Side-chain swaps in a nanobody designed against histidinol-phosphatase

Target, histidinol-phosphatase: MTAAAFFDLDKTIIAKSSTLAFGRPLYKAGLLNRRALLKAGLAQISYRMFGADHDQMERARGEMMAIIKGWDQQQLRNVARETVDEVVAPLVFAEALAIIDEHLQAGRLVVIVSSSAEEIVEPLASHLRVDRIIATRAAVDDDGRYTGEIEFYAYGQGKVEAIEEFAEREGISLEDSFAYSDSHTDIPMLEAVGHPVAVNPDKELAKVAEERAWEVLRFERPVTIRTRLASLARPTPVVSGAALAGAVGSAALFWALRTRRRVG

Starting nanobody, numbered sequentially along the chain: QLQLVESGGGLVQPGGSLRLSCEASGSDLSYFRPAWYRQAPGKQRELVAWINSSGRKYYADSVKGRFTISRDNAKNTVYLQMNSLRPEDTAIYYCAASHFNYVDEEAHWGKGTPVTVSS

Structure prediction before any mutation:
């Protein structure tokens, strides 16, 4: 039986959510107008000031779905692919890259599990050489345009259900598997595996990890995606991850990576 | 909507070679992980090999070193090169593909291509 390593994306693999960064590529591509950009920014500010309760999270998700309704899926994929170098390059933790490589060399499947939209996660996951993703899927009509509905929301228990089905079909032992996350919202995913790991945990997750004697890691060294292929042990300047609420809202954002250096 | 059509099967002597092809249509195979499965008469279908979007490959122990999976994204096609064939490789070979984003999505299957290795 094979094992897997499941990684949350935001604040686990990448140092921070680049909320401001994804607005500009979308605006330049004509997918996002100035009113929608302003509305998204105000919603993000309100979320940070007042925190996330269940009603606020549901309303924010509903507003995001309303914004993307009618967008062309292939156009979004093209923008994400073209901008991943610019958005993502400074954000990937060196420690995450090293751990991913260790799992790959050990013969484990590596899976990114993210509430982010699949179109955003796909180009990053491809550059990281992961085996699969489990990401949020918005519904698309026969003309390739978003309907405003969610087909699958990769969050909380939804992540667990997808991981369990993946493990069953791939012949994976979850008892021998690993999971990595920074957020208490991923406690269900962490409980589903035999080797849960808290990475830069928020307050709630840190408390659970201490009580459960879960492994805790600190990631501090961002690197470019291309340096993953060259080296695993390079020191880099670290950017302290700020806890960002609203992972779903941030998940509609883009990553871009363009390496201009030989440094890993 | 993804459709898979296998070809290249047939009758071959032990020690011979065959190359199976699986041509995809209706969608871009680069968003999927293609795989080859096989089913011998009276046996359960078993995984033979897969290749993911990053080029990482898996082989079952029974075929490792003899079979090679590859893909040609420009032709929307995946291949299985089968060398040093044995009578126990006799089976119907199925091309399958599952989406790179694994979200309650069933795999897509071809109709299969028979391979007979006759001593």
């Amino acid at each position: 039986m094979t094992a897997a390593a499941f990684f949350d994306l935001d604040k686990t693999i990448i140092a921070k959510s680049s909320t401001l960064a994804f607005g500009r590529p979308l605006y330049k591509a004509g997918l996002l107008n100035r009113r929608a950009l302003l509305k998204a920014g105000l919603a993000q500010i309100s979320y940070r000031m007042f925190g996330a309760d269940h009603d606020q999270m549901e309303r924010a998700r509903g507003e995001m779905m309303a914004i993307i309704k009618g967008w062309d899926q292939q156009q979004l994929r093209n923008v994400a692919r073209e901008t991943v170098d610019e958005v993502v390059a400074p954000l990937v933790f060196a420690e995450a890259l090293a751990i991913i490589d260790e799992h790959l060399q050990a013969g484990r499947l590596v899976v990114i599990v993210s509430s982010s939209a699949e179109e955003i996660v796909e180009p990053l996951a491809s550059h990281l050489r992961v085996d699969r993703i489990i990401a949020t899927r918005a519904a698309v009509d026969d003309d390739g345009r978003y309907t405003g509905e969610i087909e699958f929301y990769a969050y909380g228990q939804g992540k667990v259900e997808a991981i369990e089905e993946f493990a069953e079909r791939e012949g994976i032992s979850l008892e021998d598997s690993f999971a990595y996350s920074d957020s208490h919202t991923d406690i269900p995913m962490l409980e589903a595996v035999g080797h849960p790991v808290a990475v830069n945990p928020d307050k709630e997750l840190a408390k659970v990890a201490e009580e459960r004697a879960w492994e805790v890691l600190r990631f501090e060294r961002p690197v470019t995606i291309r340096t993953r292929l060259a080296s695993l042990a390079r020191p880099t300047p670290v950017v302290s991850g700020a806890a960002l609420a609203g992972a779903v809202g941030s998940a509609a954002l883009f990553w871009a990576l363009r390496t201009r250096r030989r440094v890993g | 909507q993804l459709q898979l059509v296998e070809s290249g099967g047939g009758l071959v002597q032990p020690g011979g070679s065959l190359r199976l092809s699986c041509e995809a249509s209706g969608s871009d195979l680069s968003y999927f992980r293609p795989a080859w499965y096989r089913q011998a008469p009276g046996k359960q279908r078993e995984l033979v090999a897969w290749i993911n979007s990053s080029g990482r490959k898996y082989y079952a122990d029974s075929v490792k070193g003899r079979f090679t999976i590859s893909r040609d994204n420009a032709k929307n096609t995946v291949y299985l090169q089968m060398n040093s064939l044995r009578p126990e490789d006799t089976a119907i070979y199925y091309c399958a593909a599952s989406h790179f984003n694994y979200v309650d999505e069933e795999a897509h299957w071809g109709k299969g291509t028979p391979v007979t290795v006759s001593s």

All structures and effects below were computed rather than measured, with each outcome drawn from a comparison of predicted interfaces.

The first mutant combined N52T and R56N in CDR2 and was predicted to diminish binding sharply. In the starting design, N52 hydrogen-bonded to target D131, while R56 formed a salt bridge with the same aspartate, lay against target L104 and bonded to the backbone of target R108. The mutant could not be placed reliably on the target. Losing the charge pair was a plausible cause, although the swaps were not separated. The starting design remained the baseline.

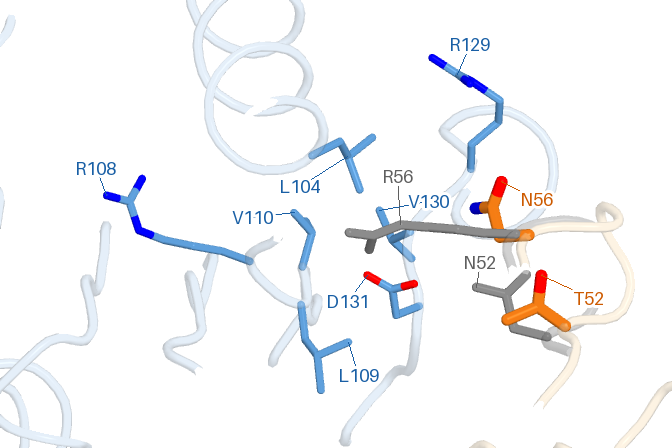
N52T and R56N overlaid on the earlier pose near target L104, R108 and D131, with old side chains gray, new ones orange and target residues blue. In every panel, a dashed line is a polar contact in that particular model; a bond that most other predictions lack is treated as absent in the text.

S54Y, also in CDR2, was predicted to boost binding. Serine had rested against target R129. Tyrosine kept that contact, reached target V130 and hydrogen-bonded to the R129 backbone. The larger side chain probably covered this target loop more fully, outweighing the loss of packing between binder R56 and target L104. This mutant became the baseline.

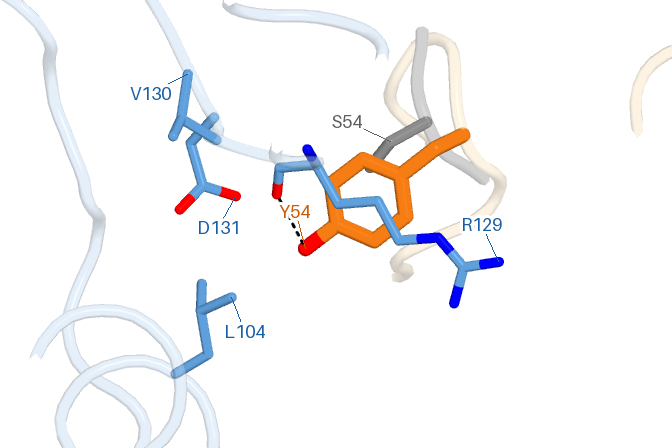
S54Y beside target R129, V130 and D131.

In CDR3, S98F diminished predicted binding. The serine's hydrogen bond to target R132 was lost, and the phenyl ring only grazed target R132 and R169. Binder F100 and Y102 gained contacts with R132, but these apparently did not make up for the missing polar interaction.

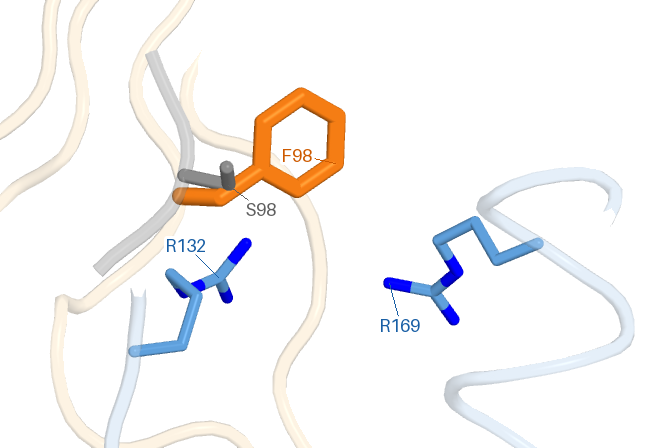
S98F with target R132 and R169.

The CDR1 swap F32A was also predicted to diminish binding. Neither side chain touched the target consistently, yet binder H99 lost its hydrogen bond to target R137. The phenylalanine may have supported the binding loops from within, though direct contacts did not explain the result.

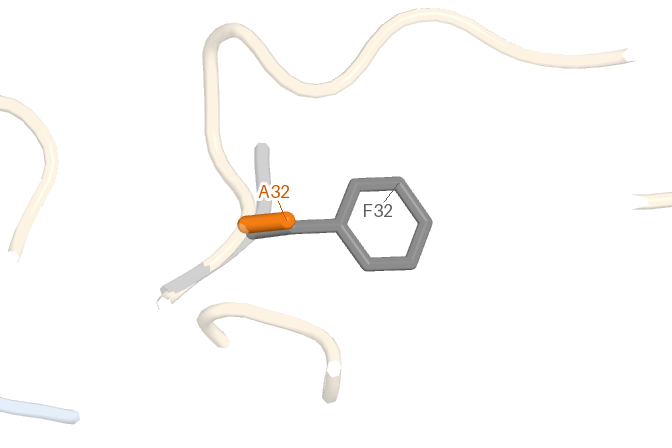
F32A, with no target residue near enough to be drawn.

With S98R, modelled binding fell steeply. Arginine gave up the serine's hydrogen bond to target R132 and lay against target R169, bringing like charges together. Binder R33 also stopped packing against R132. Repulsion in this basic patch probably outweighed the gains elsewhere, which included a hydrogen bond from binder Y31 to target Q74.

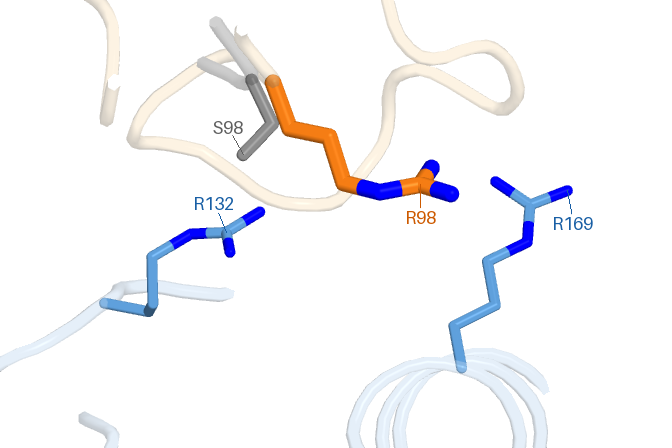
S98R with target R132 and R169.

Pairing R33S with the reversion Y54S was predicted to diminish binding. Binder R33 had packed against target R132, despite their like charges, and formed a salt bridge with target E170; serine merely brushed R132. At position 54, serine touched target S126 and R129 and bonded to the V130 backbone in place of the R129 backbone. Undoing the earlier tyrosine gain could have accounted for the decline, leaving the effect of R33S uncertain.

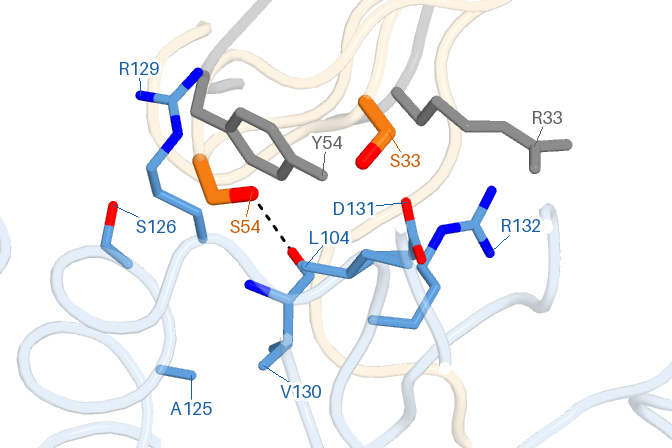
R33S and Y54S among target S126, R129, V130 and R132.

A large drop in predicted binding followed Y102V with V103F. Y102 had lain against target helix residues E165, F166 and R169 and hydrogen-bonded to R169. Valine instead contacted target R132, I134 and F166, with backbone bonds to I133 and R169. F103 touched target R137 and F152, as V103 had. Elsewhere, binder R33, N101 and E105 lost contacts with target R132, E118 and R169, respectively. These scattered losses suggested a shift in how the loops sat, which could not be assigned to either swap.

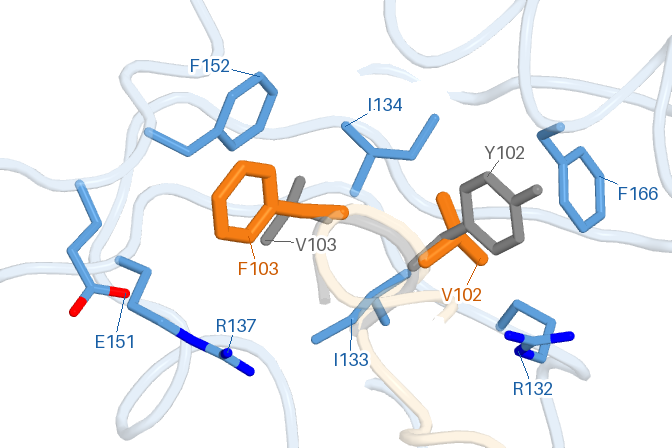
Y102V and V103F near target R132, I134, R137, F152 and F166.

The mutant carrying F100N and N101S was predicted to diminish binding greatly. F100 had nestled among target E122, A125, D131, R132 and I133, pairing its backbone with that of I133. N101 had hydrogen-bonded to target E118 and the A135 backbone. With both replaced, no dependable binding arrangement emerged, suggesting that this part of CDR3 anchored the nanobody to the target strand.

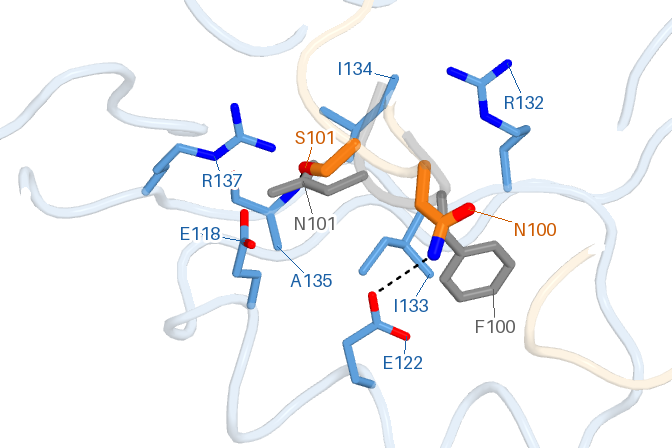
F100N and N101S beside target E118, E122, I133 and A135.

F100E alone also severely diminished computed binding, and the nanobody's position again became uncertain. In the baseline arrangement, glutamate would have put a negative charge near target E122 and D131 while removing hydrophobic cover from A125 and I133. Either effect could have disfavored it.

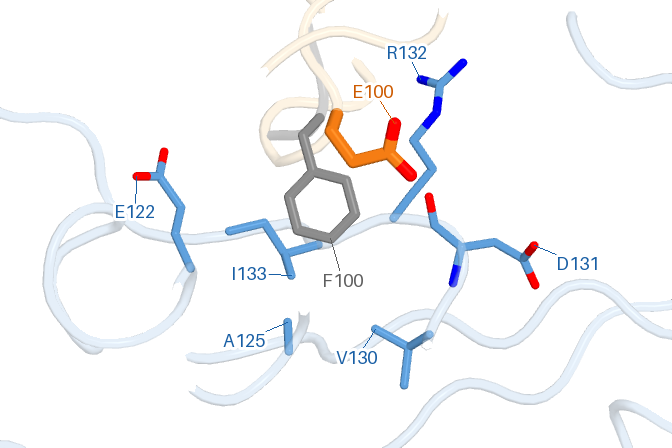
F100E overlaid on the earlier pose near target E122, A125, D131 and I133.

In CDR2, W50N was expected to diminish binding markedly. The tryptophan's only steady partner had been target L109, yet the mutant had no convincing placement on the target. That contact alone seemed a thin explanation, and the large ring may also have braced neighboring nanobody residues.

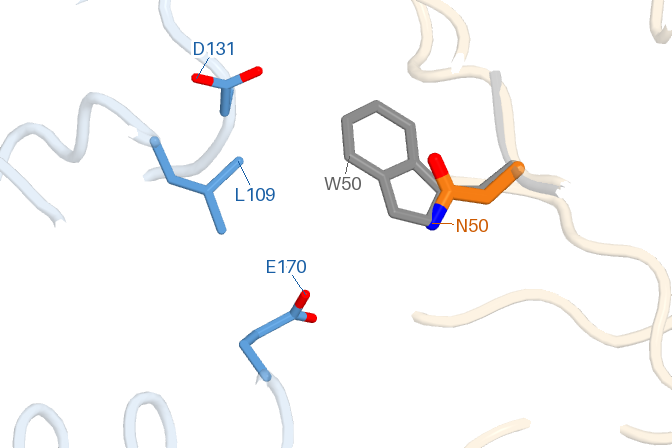
W50N overlaid on the earlier pose near target L109, D131 and E170.

Together, R33A and F100Y diminished predicted binding. Alanine still touched target R132 but could not form the salt bridge to target E170. Tyrosine retained most of the phenylalanine's contacts and added a hydrogen bond to the target V130 backbone, while losing contact with E122. The cost may have come from the missing salt bridge or from accommodating the hydroxyl.

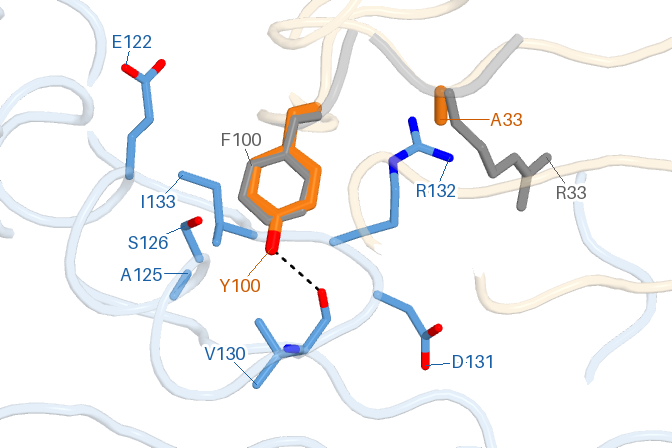
R33A and F100Y among target E122, A125, V130, R132 and I133.

N52K combined with S98Q was predicted to diminish binding substantially. Lysine lay against target D131 without the asparagine's hydrogen bond and brought its positive charge close to target R132. Glutamine lost the serine's bond to R132 and found no lasting partner. Binder R33, W50 and R56 also lost interactions, consistent with longer side chains disturbing a close fit.

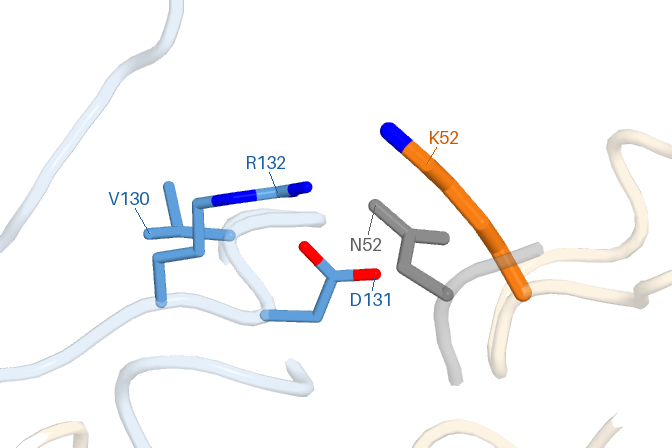
N52K beside target V130, D131 and R132.

F100L together with Y102V boosted predicted binding. Leucine preserved the packing against target E122, A125, R132 and I133 and the backbone pairing with I133; it lost contact with D131 but gained a backbone bond to R132. Valine again traded part of the tyrosine's helix contact for target R132 and I134. Among the losses elsewhere was the bond from binder S98 to R132. Because valine had made the same contacts alongside V103F, the contrasting outcomes probably depended on the accompanying swaps. Both L100 and V102 entered the baseline.

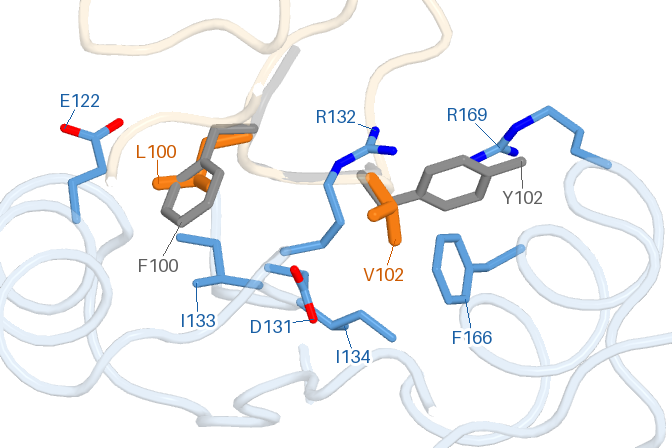
F100L and Y102V with target E122, R132, I133, I134 and F166.

Y58N left predicted binding essentially unchanged. Neither residue made a persistent target contact, as would be expected for a CDR2 position outside the interface. The swap was not kept.

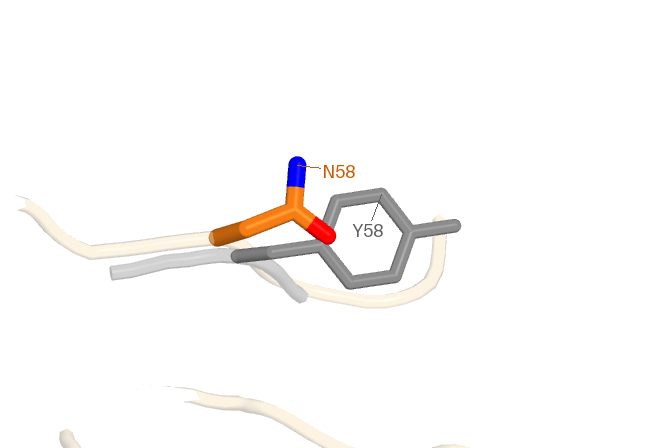
Y58N, with no target residue within drawing distance.

The combination of R33I and D104E was predicted to boost binding. Isoleucine gave up the salt bridge to target E170, but removed a positive charge beside target R132 and packed against that residue. Glutamate kept the aspartate's salt bridge to target R137 and added packing there, plausibly through its longer reach. Binder W50 and R56 lost their contacts with target L109 and L104, respectively. Either swap could have supplied the gain, and both joined the baseline.

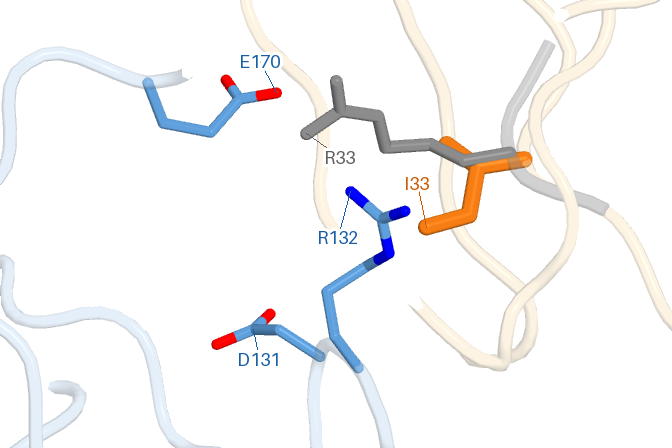
R33I near target D131, R132 and E170.

S30D with S98F made no appreciable difference to modelled binding. The serines had only skimmed target R81 and R132, respectively, and neither replacement held a steady contact. Binder E104 lost its packing against target R137. S98F may have been tolerated here because the serine's hydrogen bond was already gone, although compensation by S30D was not excluded. The baseline was retained.

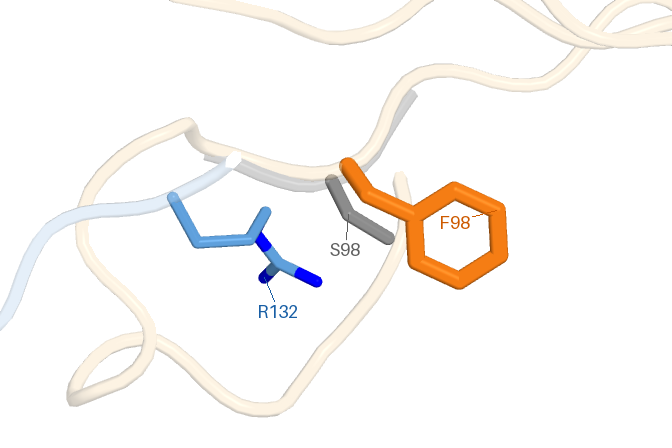
S98F beside target R132.

When S98F was paired with H99P, binding was predicted to diminish. F98 again lacked a stable partner, and proline kept the histidine's backbone bond to target R132. Binder V103 gained contact with target R137, but binder E104 came near the like-charged target E118, and Y54 lost its bond to the target R129 backbone. Given the previous mutant, a loop distortion by proline seemed the likelier cause, though H99P was not tested alone.

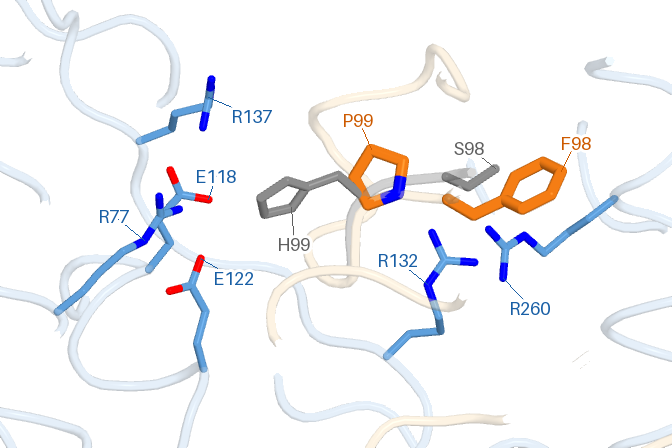
S98F and H99P near target E118, E122, R132 and R137.

The best design carried R33I, S54Y, F100L, Y102V and D104E. Its interface was modelled with confidence, and it was predicted to bind far better than the starting nanobody.

Final sequence: QLQLVESGGGLVQPGGSLRLSCEASGSDLSYFIPAWYRQAPGKQRELVAWINSYGRKYYADSVKGRFTISRDNAKNTVYLQMNSLRPEDTAIYYCAASHLNVVEEEAHWGKGTPVTVSS

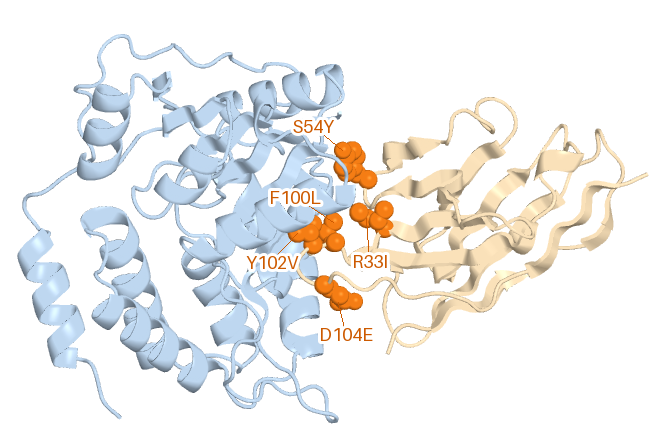
The whole final complex, with the target pale blue, the nanobody pale orange and the side chains that differ from the start as orange spheres.

Overall, the predictions favored a CDR3 that paired its backbone with the target strand at I133. This segment carried a hydrophobic residue at 100, best as leucine in combination with V102, followed in the best design by N101 bonded to target E118 and A135, V103 against target F152, and acidic E104 and E105 facing target R137 and R169. In CDR2, they favored N52 and R56 around target D131, tyrosine at 54 over target R129 and V130, and retention of W50. In CDR1, D28 and Y31 engaged target R81, F32 was preferred to alanine, and uncharged I33, introduced with E104, lay against target R132. The predictions argued against glutamate at 100, added positive charge at 98 or, less certainly, at 52, and trimming the aromatic residues at 32 and 50 merely because they touched little of the target.